# Editing a nanobody against an HTH arsR-type domain-containing protein

Our target was an HTH arsR-type domain-containing protein from Candidatus Lokiarchaeota archaeon.

Target sequence: MEESKKDKIRLIKKQFRKNTIYKFLQENMEIIANEDRFLILNLLNEKPCLLSDIEEALKKSQPSISHHLRILEKQNLIESNQKGKFKEYSISKQSFEKLLSIWNQWFHEIRLKDF

Starting nanobody, our binder, numbered sequentially: QVQLVESGGGLVQAGGSLRLSCAASGFTIDISDSHWYRQAPGKEREWVAAIDFLEDSTHYADSVKGRFTISRDNAKNTVYLQMNSLKPEDTAVYYCNVEKYYFLRGTEDYWGQGTQVTVSS

Structure prediction before any mutation:
């Protein structure tokens, strides 16, 4: 019976998804809390930017900014698109909508604990 | 009150199409995995399709792959099953299942009452 085996796999995935959602929130909060990455995210929230735009705005070295962009992109919080020979960075709307949903659920549950 | 309400079932000729809807109330489907199951007369309930929240991926049983498409619309709080190229062996009661994930309460399973799909030859 293939359904019984798939039900077992679903139960195991359910347990891991519970942990994954918790870990997903914790990791994103840690990444966003960094001062430079937080400023980069706010800048990109206003408009998509080139590396040079971000460097100018934050007055930080290009290797430092590039390091932070790599971290943000690896976490899927930002996206890049090739514009000629330059990369343009932007907020990942899909990723932030998912994060917002998870954050709201967590915050809602915390507030309901007083009950 | 929490409930899933299925609709869109009915009688259709072989080769035809139907779209099932599963509307949730009392909770949001955004942080959830959604599934469709079906049960034909005299048979055990079988899994048909799934849509995963974190992976943003869909999965299908071999018997329906390429013919059925699961989707969801978080704004309408609704899960869909588009069924194309229907066959008589697709005749069954179709059930919607939503596994809603909570941080502190764990996971809650919700089931609809089912909707009948009958495919005539």
């Amino acid at each position: 019976m293939e359904e019984s085996k798939k039900d077992k796999i679903r139960l195991i995935k359910k347990q891991f998804r519970k942990n994954t959602i918790y870990k997903f929130l914790q990791e994103n909060m840690e990444i966003i809390a960094n001062e430079d990455r937080f400023l980069i995210l706010n800048l990109l929230n206003e408009k998509p930017c080139l590396l040079s735009d971000i460097e100018e705005a934050l007055k930080k070295s290009q290797p430092s900014i590039s390091h932070h962009l790599r971290i943000l992109e690896k976490q899927n919080l930002i996206e890049s698109n090739q514009k000629g020979k330059f990369k343009e960075y932007s907020i990942s709307k899909q990723s932030f909508e998912k994060l917002l949903s998870i954050w709201n659920q967590w915050f809602h549950e915390i507030r309901l604990k007083d009950f | 009150q929490v409930q899933l309400v299925e609709s869109g079932g009915g009688l259709v000729q072989a080769g035809g199409s139907l779209r099932l809807s599963c509307a949730a109330s009392g909770f949001t489907i955004d942080i959830s995995d959604s599934h469709w199951y079906r049960q034909a007369p005299g048979k055990e309930r079988e899994w048909v399709a799934a849509i995963d929240f974190l992976e943003d991926s869909t999965h299908y049983a071999d018997s329906v792959k390429g013919r059925f498409t699961i989707s969801r619309d978080n704004a309408k709080n609704t899960v869909y099953l588009q069924m194309n190229s229907l066959k008589p062996e697709d005749t069954a009661v179709y059930y919607c299942n939503v596994e809603k994930y909570y941080f502190l309460r764990g996971t809650e399973d919700y089931w609809g009452q089912g909707t009948q799909v009958t495919v005539s030859s």

Every structure and outcome here was computed, and nothing was measured.

## 1. Positions 33 and 101

We began with D to T at position 33, in CDR1, and Y to L at position 101, in CDR3. Predicted binding was on par with the start. Neither design could be placed reliably on the target, so there were no contacts to compare.

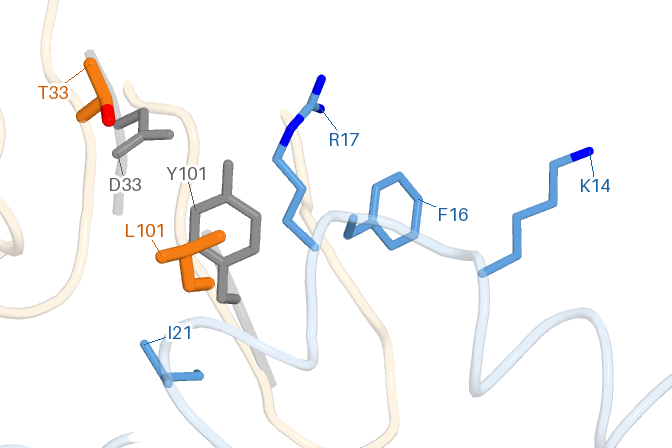
The edits at 33 and 101 near target K14, R17 and I21, with old side chains gray, new ones orange and target residues blue. These views use one predicted model apiece and draw its polar contacts as dashes; the description keeps to bonds found in a majority of the models.

## 2. Positions 103 and 104

Next came F to I at position 103 and L to F at position 104, both in CDR3. The modelled grip neither tightened nor loosened. Reshuffling these hydrophobic side chains left the binder's placement uncertain.

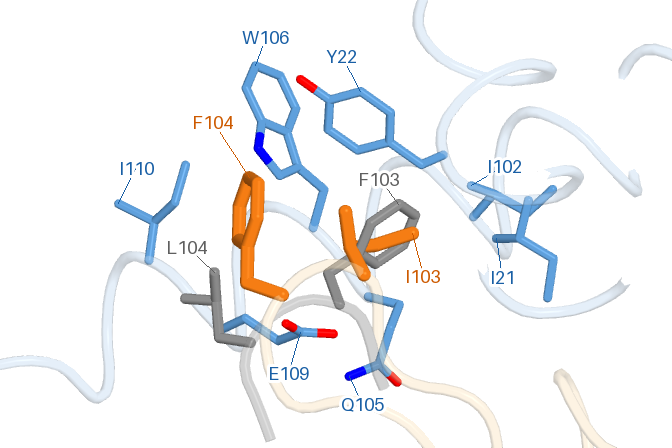
The edits at 103 and 104 near target Y22, W106 and E109.

## 3. Position 53

In CDR2, F to W at position 53 left predicted affinity level. The larger ring brought no trustworthy pose, and the start remained the running best.

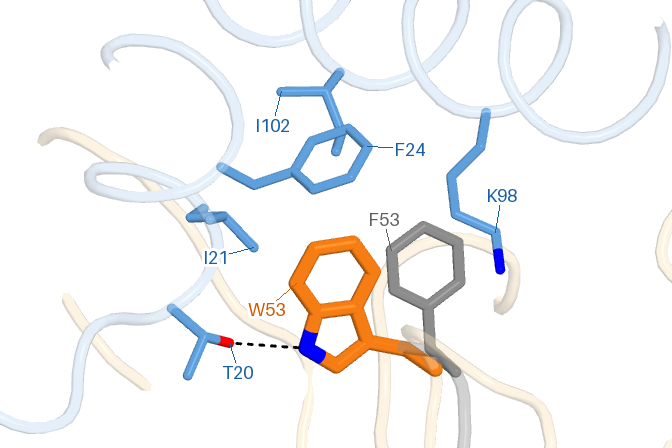
F to W at position 53 near target I21, K98 and I102.

## 4. Position 52

D to E at position 52, also in CDR2, registered as a possible affinity gain. A credible pose emerged, with E52 forming a salt bridge to target K13. Glutamate's extra methylene may have brought the charge within reach. This mutant became the running best.

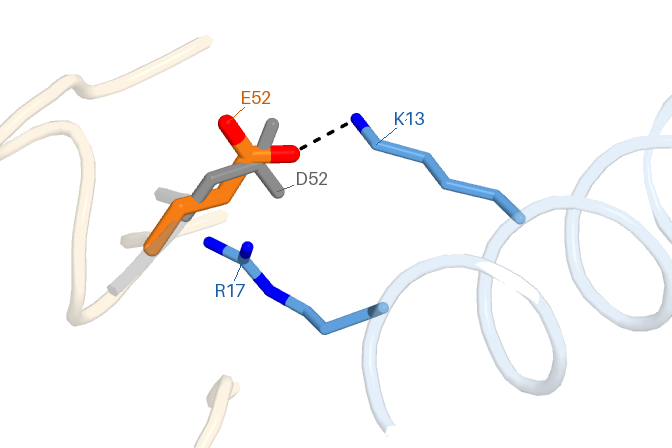
D to E at position 52 near target K13 and R17.

## 5. Position 31

With I to F at position 31, the modelled complex weakened sharply. The binder's I31 had nestled against target I21, S101, I102 and Q105, whereas the mutant had no dependable pose. A rigid ring was perhaps too bulky there, and I31 stayed.

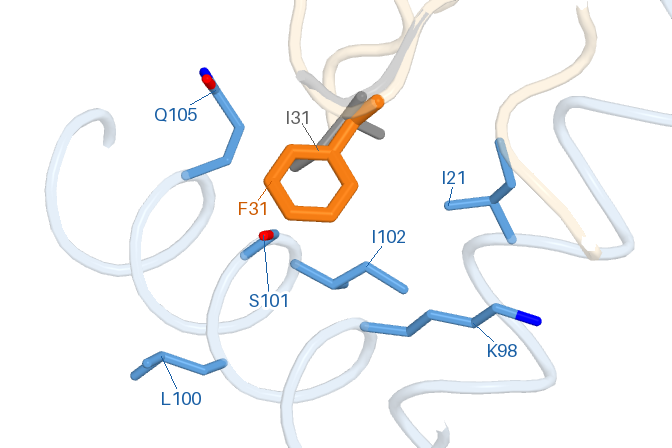
I to F at position 31, laid onto the earlier pose, near target I21, S101, I102 and Q105.

## 6. Positions 102 and 104

Y to S at position 102, with L to N at position 104, was predicted to bind more weakly than the running best. Binder Y102 had rested on target Q105 and E109, while binder L104 lay against E109 and made a backbone hydrogen bond to it. The pose became uncertain, possibly through lost packing, but we could not blame either edit alone. Both were dropped.

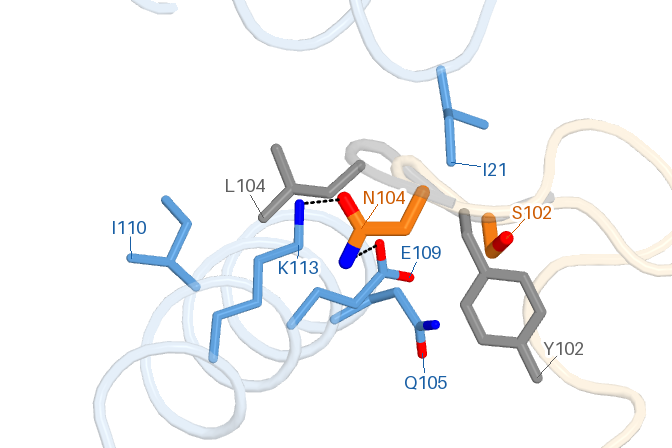
The edits at 102 and 104 near target Q105, E109 and K113.

## 7. Position 105

After R to N at position 105, in CDR3, the computed grip held steady. Arginine had only grazed target E109, and asparagine brushed E109 and K113. The positive charge apparently contributed little, and the running best stood.

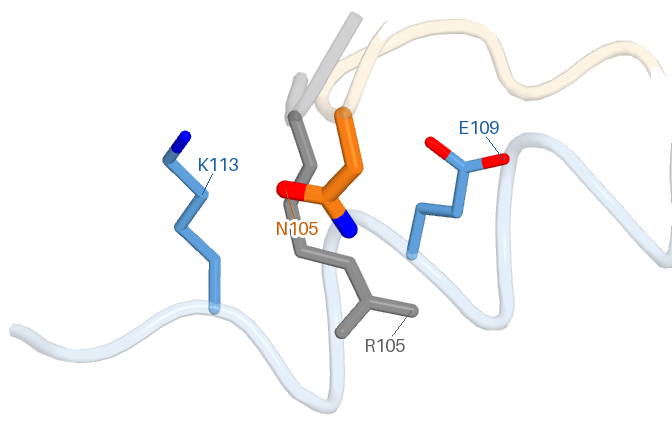
R to N at position 105 near target E109 and K113.

## 8. Position 103

F to L at position 103 gave parity in predicted affinity. Like phenylalanine, leucine sat against target Y22, L25, I102, Q105 and W106, with a backbone hydrogen bond to E109, and it also reached I21. Binder L104 gained contact with target W106, and binder R105 a backbone hydrogen bond to E109. These additions brought no clear benefit, so F103 stayed.

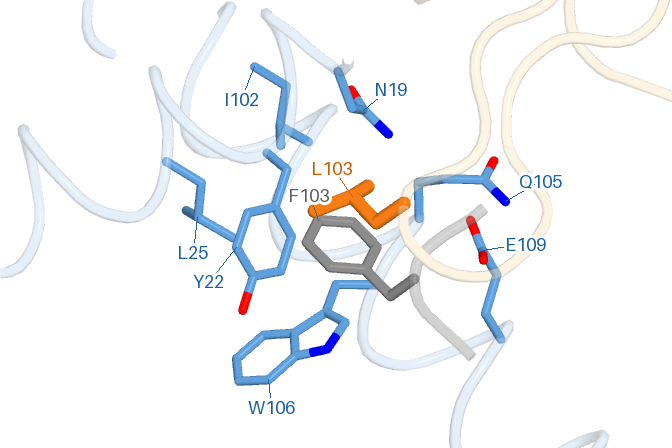
F to L at position 103 near target Y22, L25 and W106.

## 9. Position 53

F to D at position 53 appeared neutral for predicted affinity. The ring's packing against target K98 and I102 gave way to a backbone hydrogen bond with K98. One interaction may have offset the other, and the edit was not kept.

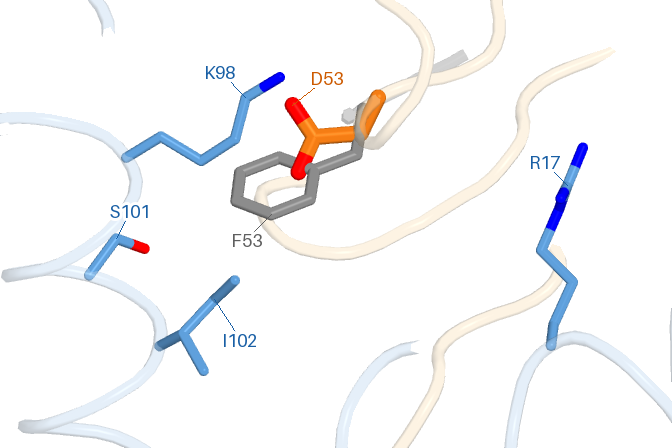
F to D at position 53 near target K98 and I102.

## 10. Positions 102 and 106

With Y to F at position 102 and G to L at position 106, the predicted complex weakened. Binder Y102 had leaned on target Q105 and E109, and binder G106 had skimmed K18. The mutant could not be placed with confidence. The missing hydroxyl or a crowded, stiffer CDR3 could have been responsible, and we kept neither edit.

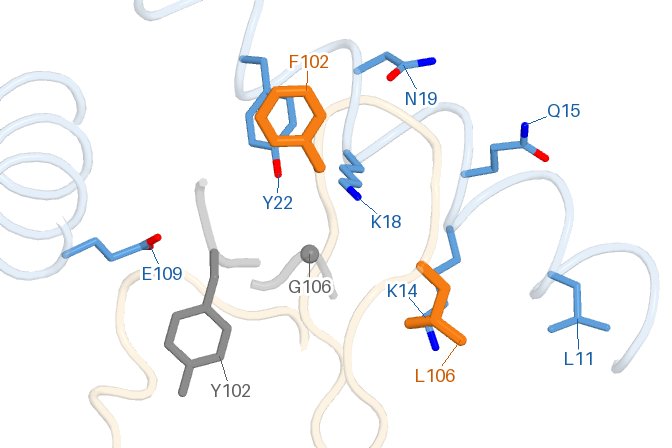
The edits at 102 and 106, laid onto the earlier pose, near target K18, Y22 and E109.

## 11. Positions 54 and 101

L to Q at position 54, with Y to G at position 101, made predicted binding far weaker than that of the running best. Binder L54 had covered target T20, I21 and F24, with a backbone hydrogen bond to K98, while binder Y101 lay along R17, K18 and I21. No reliable pose survived. Together, the edits probably removed too much nonpolar surface around I21, and both were discarded.

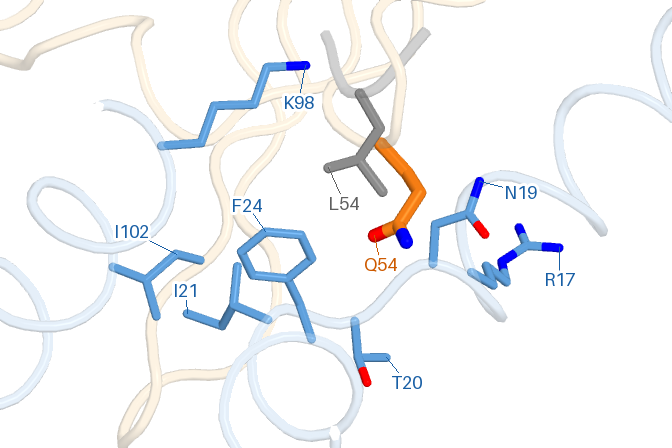
L to Q at position 54 near target T20, I21 and F24.

## 12. Position 103

With F to Y at position 103, the modelled grip tightened. Tyrosine kept packing with target Y22 and W106, traded L25, I102 and Q105 for I110, and made backbone-mediated hydrogen bonds with K18 and Y22 as well as E109. Binder Y101 and R105 gained backbone hydrogen bonds to Y22 and E109 respectively, while binder K100 lost its hydrogen bond to target Q105.

The hydroxyl plausibly helped reseat the loop in a way that neither phenylalanine nor leucine had. This mutant became the running best.

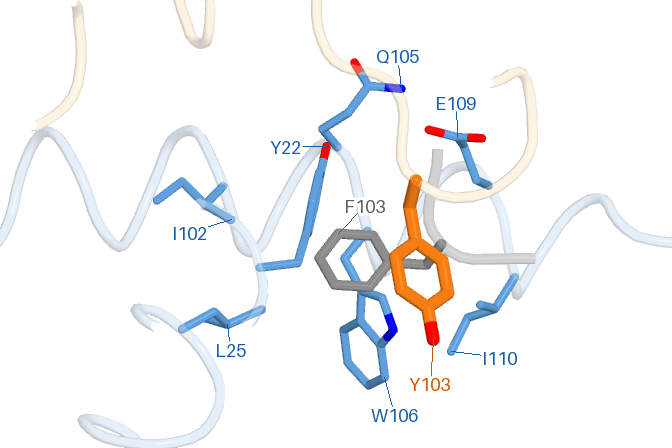
F to Y at position 103 near target Y22, W106, E109 and I110.

## 13. Position 53

On this background, F to W at position 53 brought a large loss in predicted affinity. Binder F53 had lain against target K98 and I102, but the mutant had no convincing pose. The contacts did not explain why an earlier neutral edit now cost so much. F53 stayed.

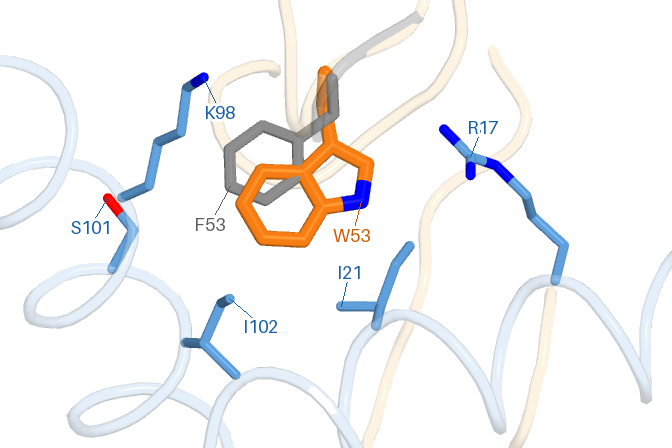
F to W at position 53, laid onto the earlier pose, near target K98, S101 and I102.

## 14. Position 107

T to V at position 107, in CDR3, showed a possible gain in affinity. Both residues rested against target K14, so the contacts offered no explanation. Replacing a hydroxyl with a methyl may have suited the lysine's hydrocarbon stem. We carried V107 forward.

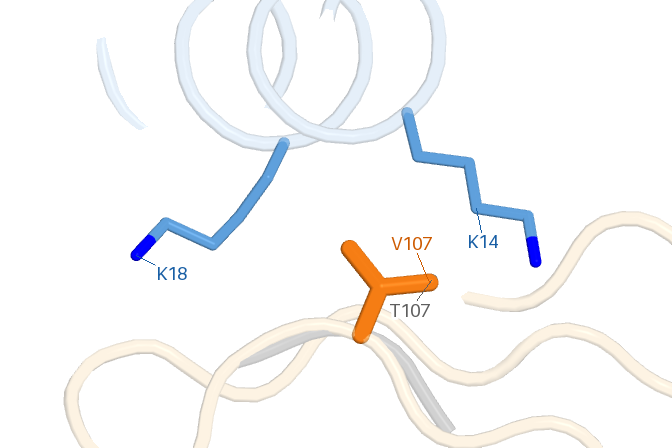
T to V at position 107 near target K14 and K18.

## 15. Position 102

Owing to Y to E at position 102, the computed complex weakened greatly. Where tyrosine had lain against target Q105 and E109, glutamate put a negative charge beside E109, suggesting repulsion on top of lost packing. Binder Y103 also lost contact with target I110, although binder E99 settled against K14. The edit was dropped.

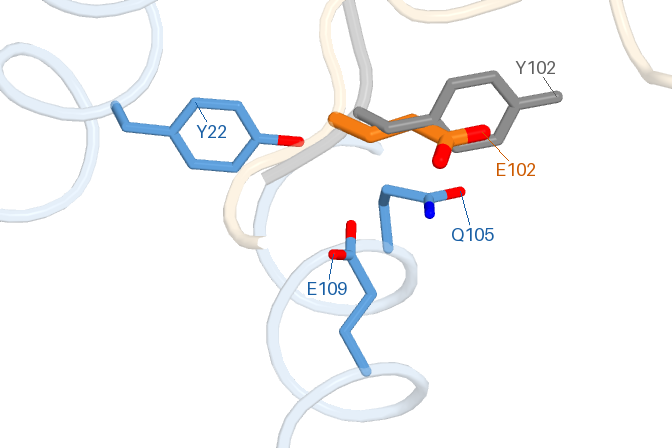
Y to E at position 102 near target Q105 and E109.

## 16. Positions 53 and 99

F to W at position 53, with E to S at position 99 in CDR3, was predicted to bind more strongly than the running best. W53 kept the packing with target K98 and I102, adding S101 and a backbone hydrogen bond to K98. Where E99 had only grazed target K14, S99 pressed against it and formed a hydrogen bond. Framework E44 gained a salt bridge to target K6, and binder Y101 reached K14.

Tryptophan's effect thus seemed to depend on context, perhaps on S99 or V107. Both new edits were kept.

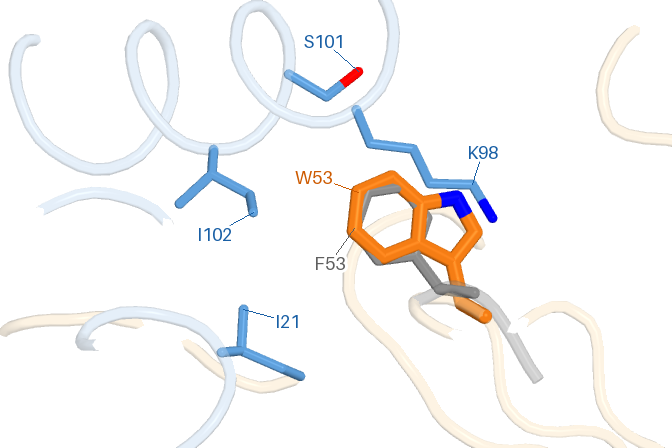
F to W at position 53 near target I21, K98, S101 and I102.

## 17. Position 103

With Y to F at position 103, the predicted grip loosened drastically. Tyrosine had hydrogen-bonded with target K18, Y22 and E109 and contacted W106 and I110; without its hydroxyl, the whole pose became doubtful. That supported a role in seating CDR3, and Y103 stayed.

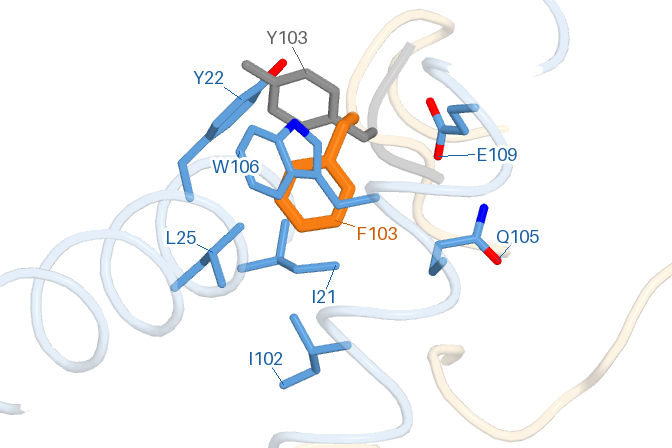
Y to F at position 103 near target Y22, W106 and E109.

## 18. Position 53

W to F at position 53 lowered predicted affinity. Phenylalanine touched target I21, K98 and I102, but lost S101 and the backbone hydrogen bond to K98. This isolated a contribution from tryptophan in this background, so W53 stayed.

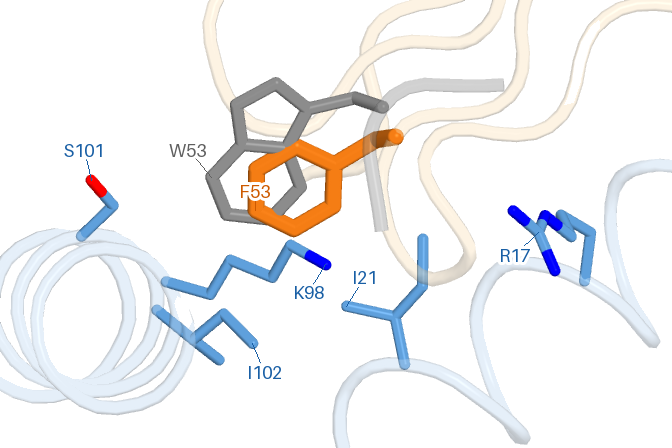
W to F at position 53 near target I21, K98, S101 and I102.

## What this target wants from a binder

The overall best was mutant 16, carrying E52, W53, S99, Y103 and V107. It was predicted to bind far better than the start, with moderate confidence in its interface.

Final sequence: QVQLVESGGGLVQAGGSLRLSCAASGFTIDISDSHWYRQAPGKEREWVAAIEWLEDSTHYADSVKGRFTISRDNAKNTVYLQMNSLKPEDTAVYYCNVSKYYYLRGVEDYWGQGTQVTVSS

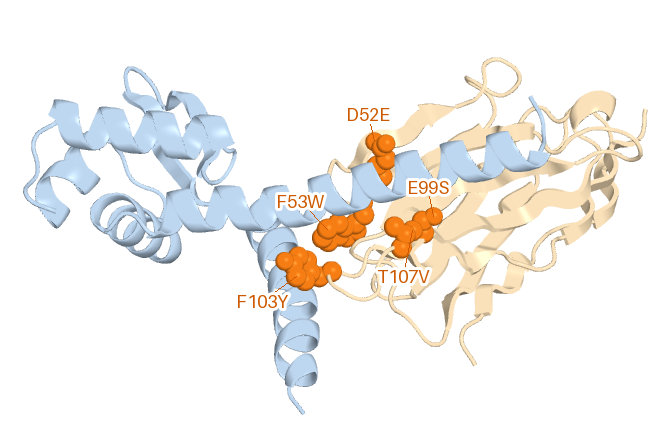
The final complex, target pale blue and binder pale orange, with side chains that differ from the start as orange spheres.

The predictions favored hydrophobic cover around target I21, F24 and I102, supplied by binder I31, L54 and Y101, with W53 helpful only in the later background. They favored tyrosine at binder position 103, between target Y22, W106 and I110, and backbone hydrogen bonds from that stretch of CDR3 to target E109. Beside target K14, they favored valine at 107 and, tested only alongside W53, serine at 99.

Acidic binder residues met the target's basic ones: D33 and E55 paired with R17, E44 with K6, D56 with K98, and D109 with R10 and K14. Binder R45 sat near target R10, an untested possible repulsion. E52 had helped, although its bridge to target K13 was absent from the final model.

The predictions argued against phenylalanine at binder position 31, a negative charge at 102, removing the hydroxyl at 103, and stripping the nonpolar side chains from 54 and 101 together.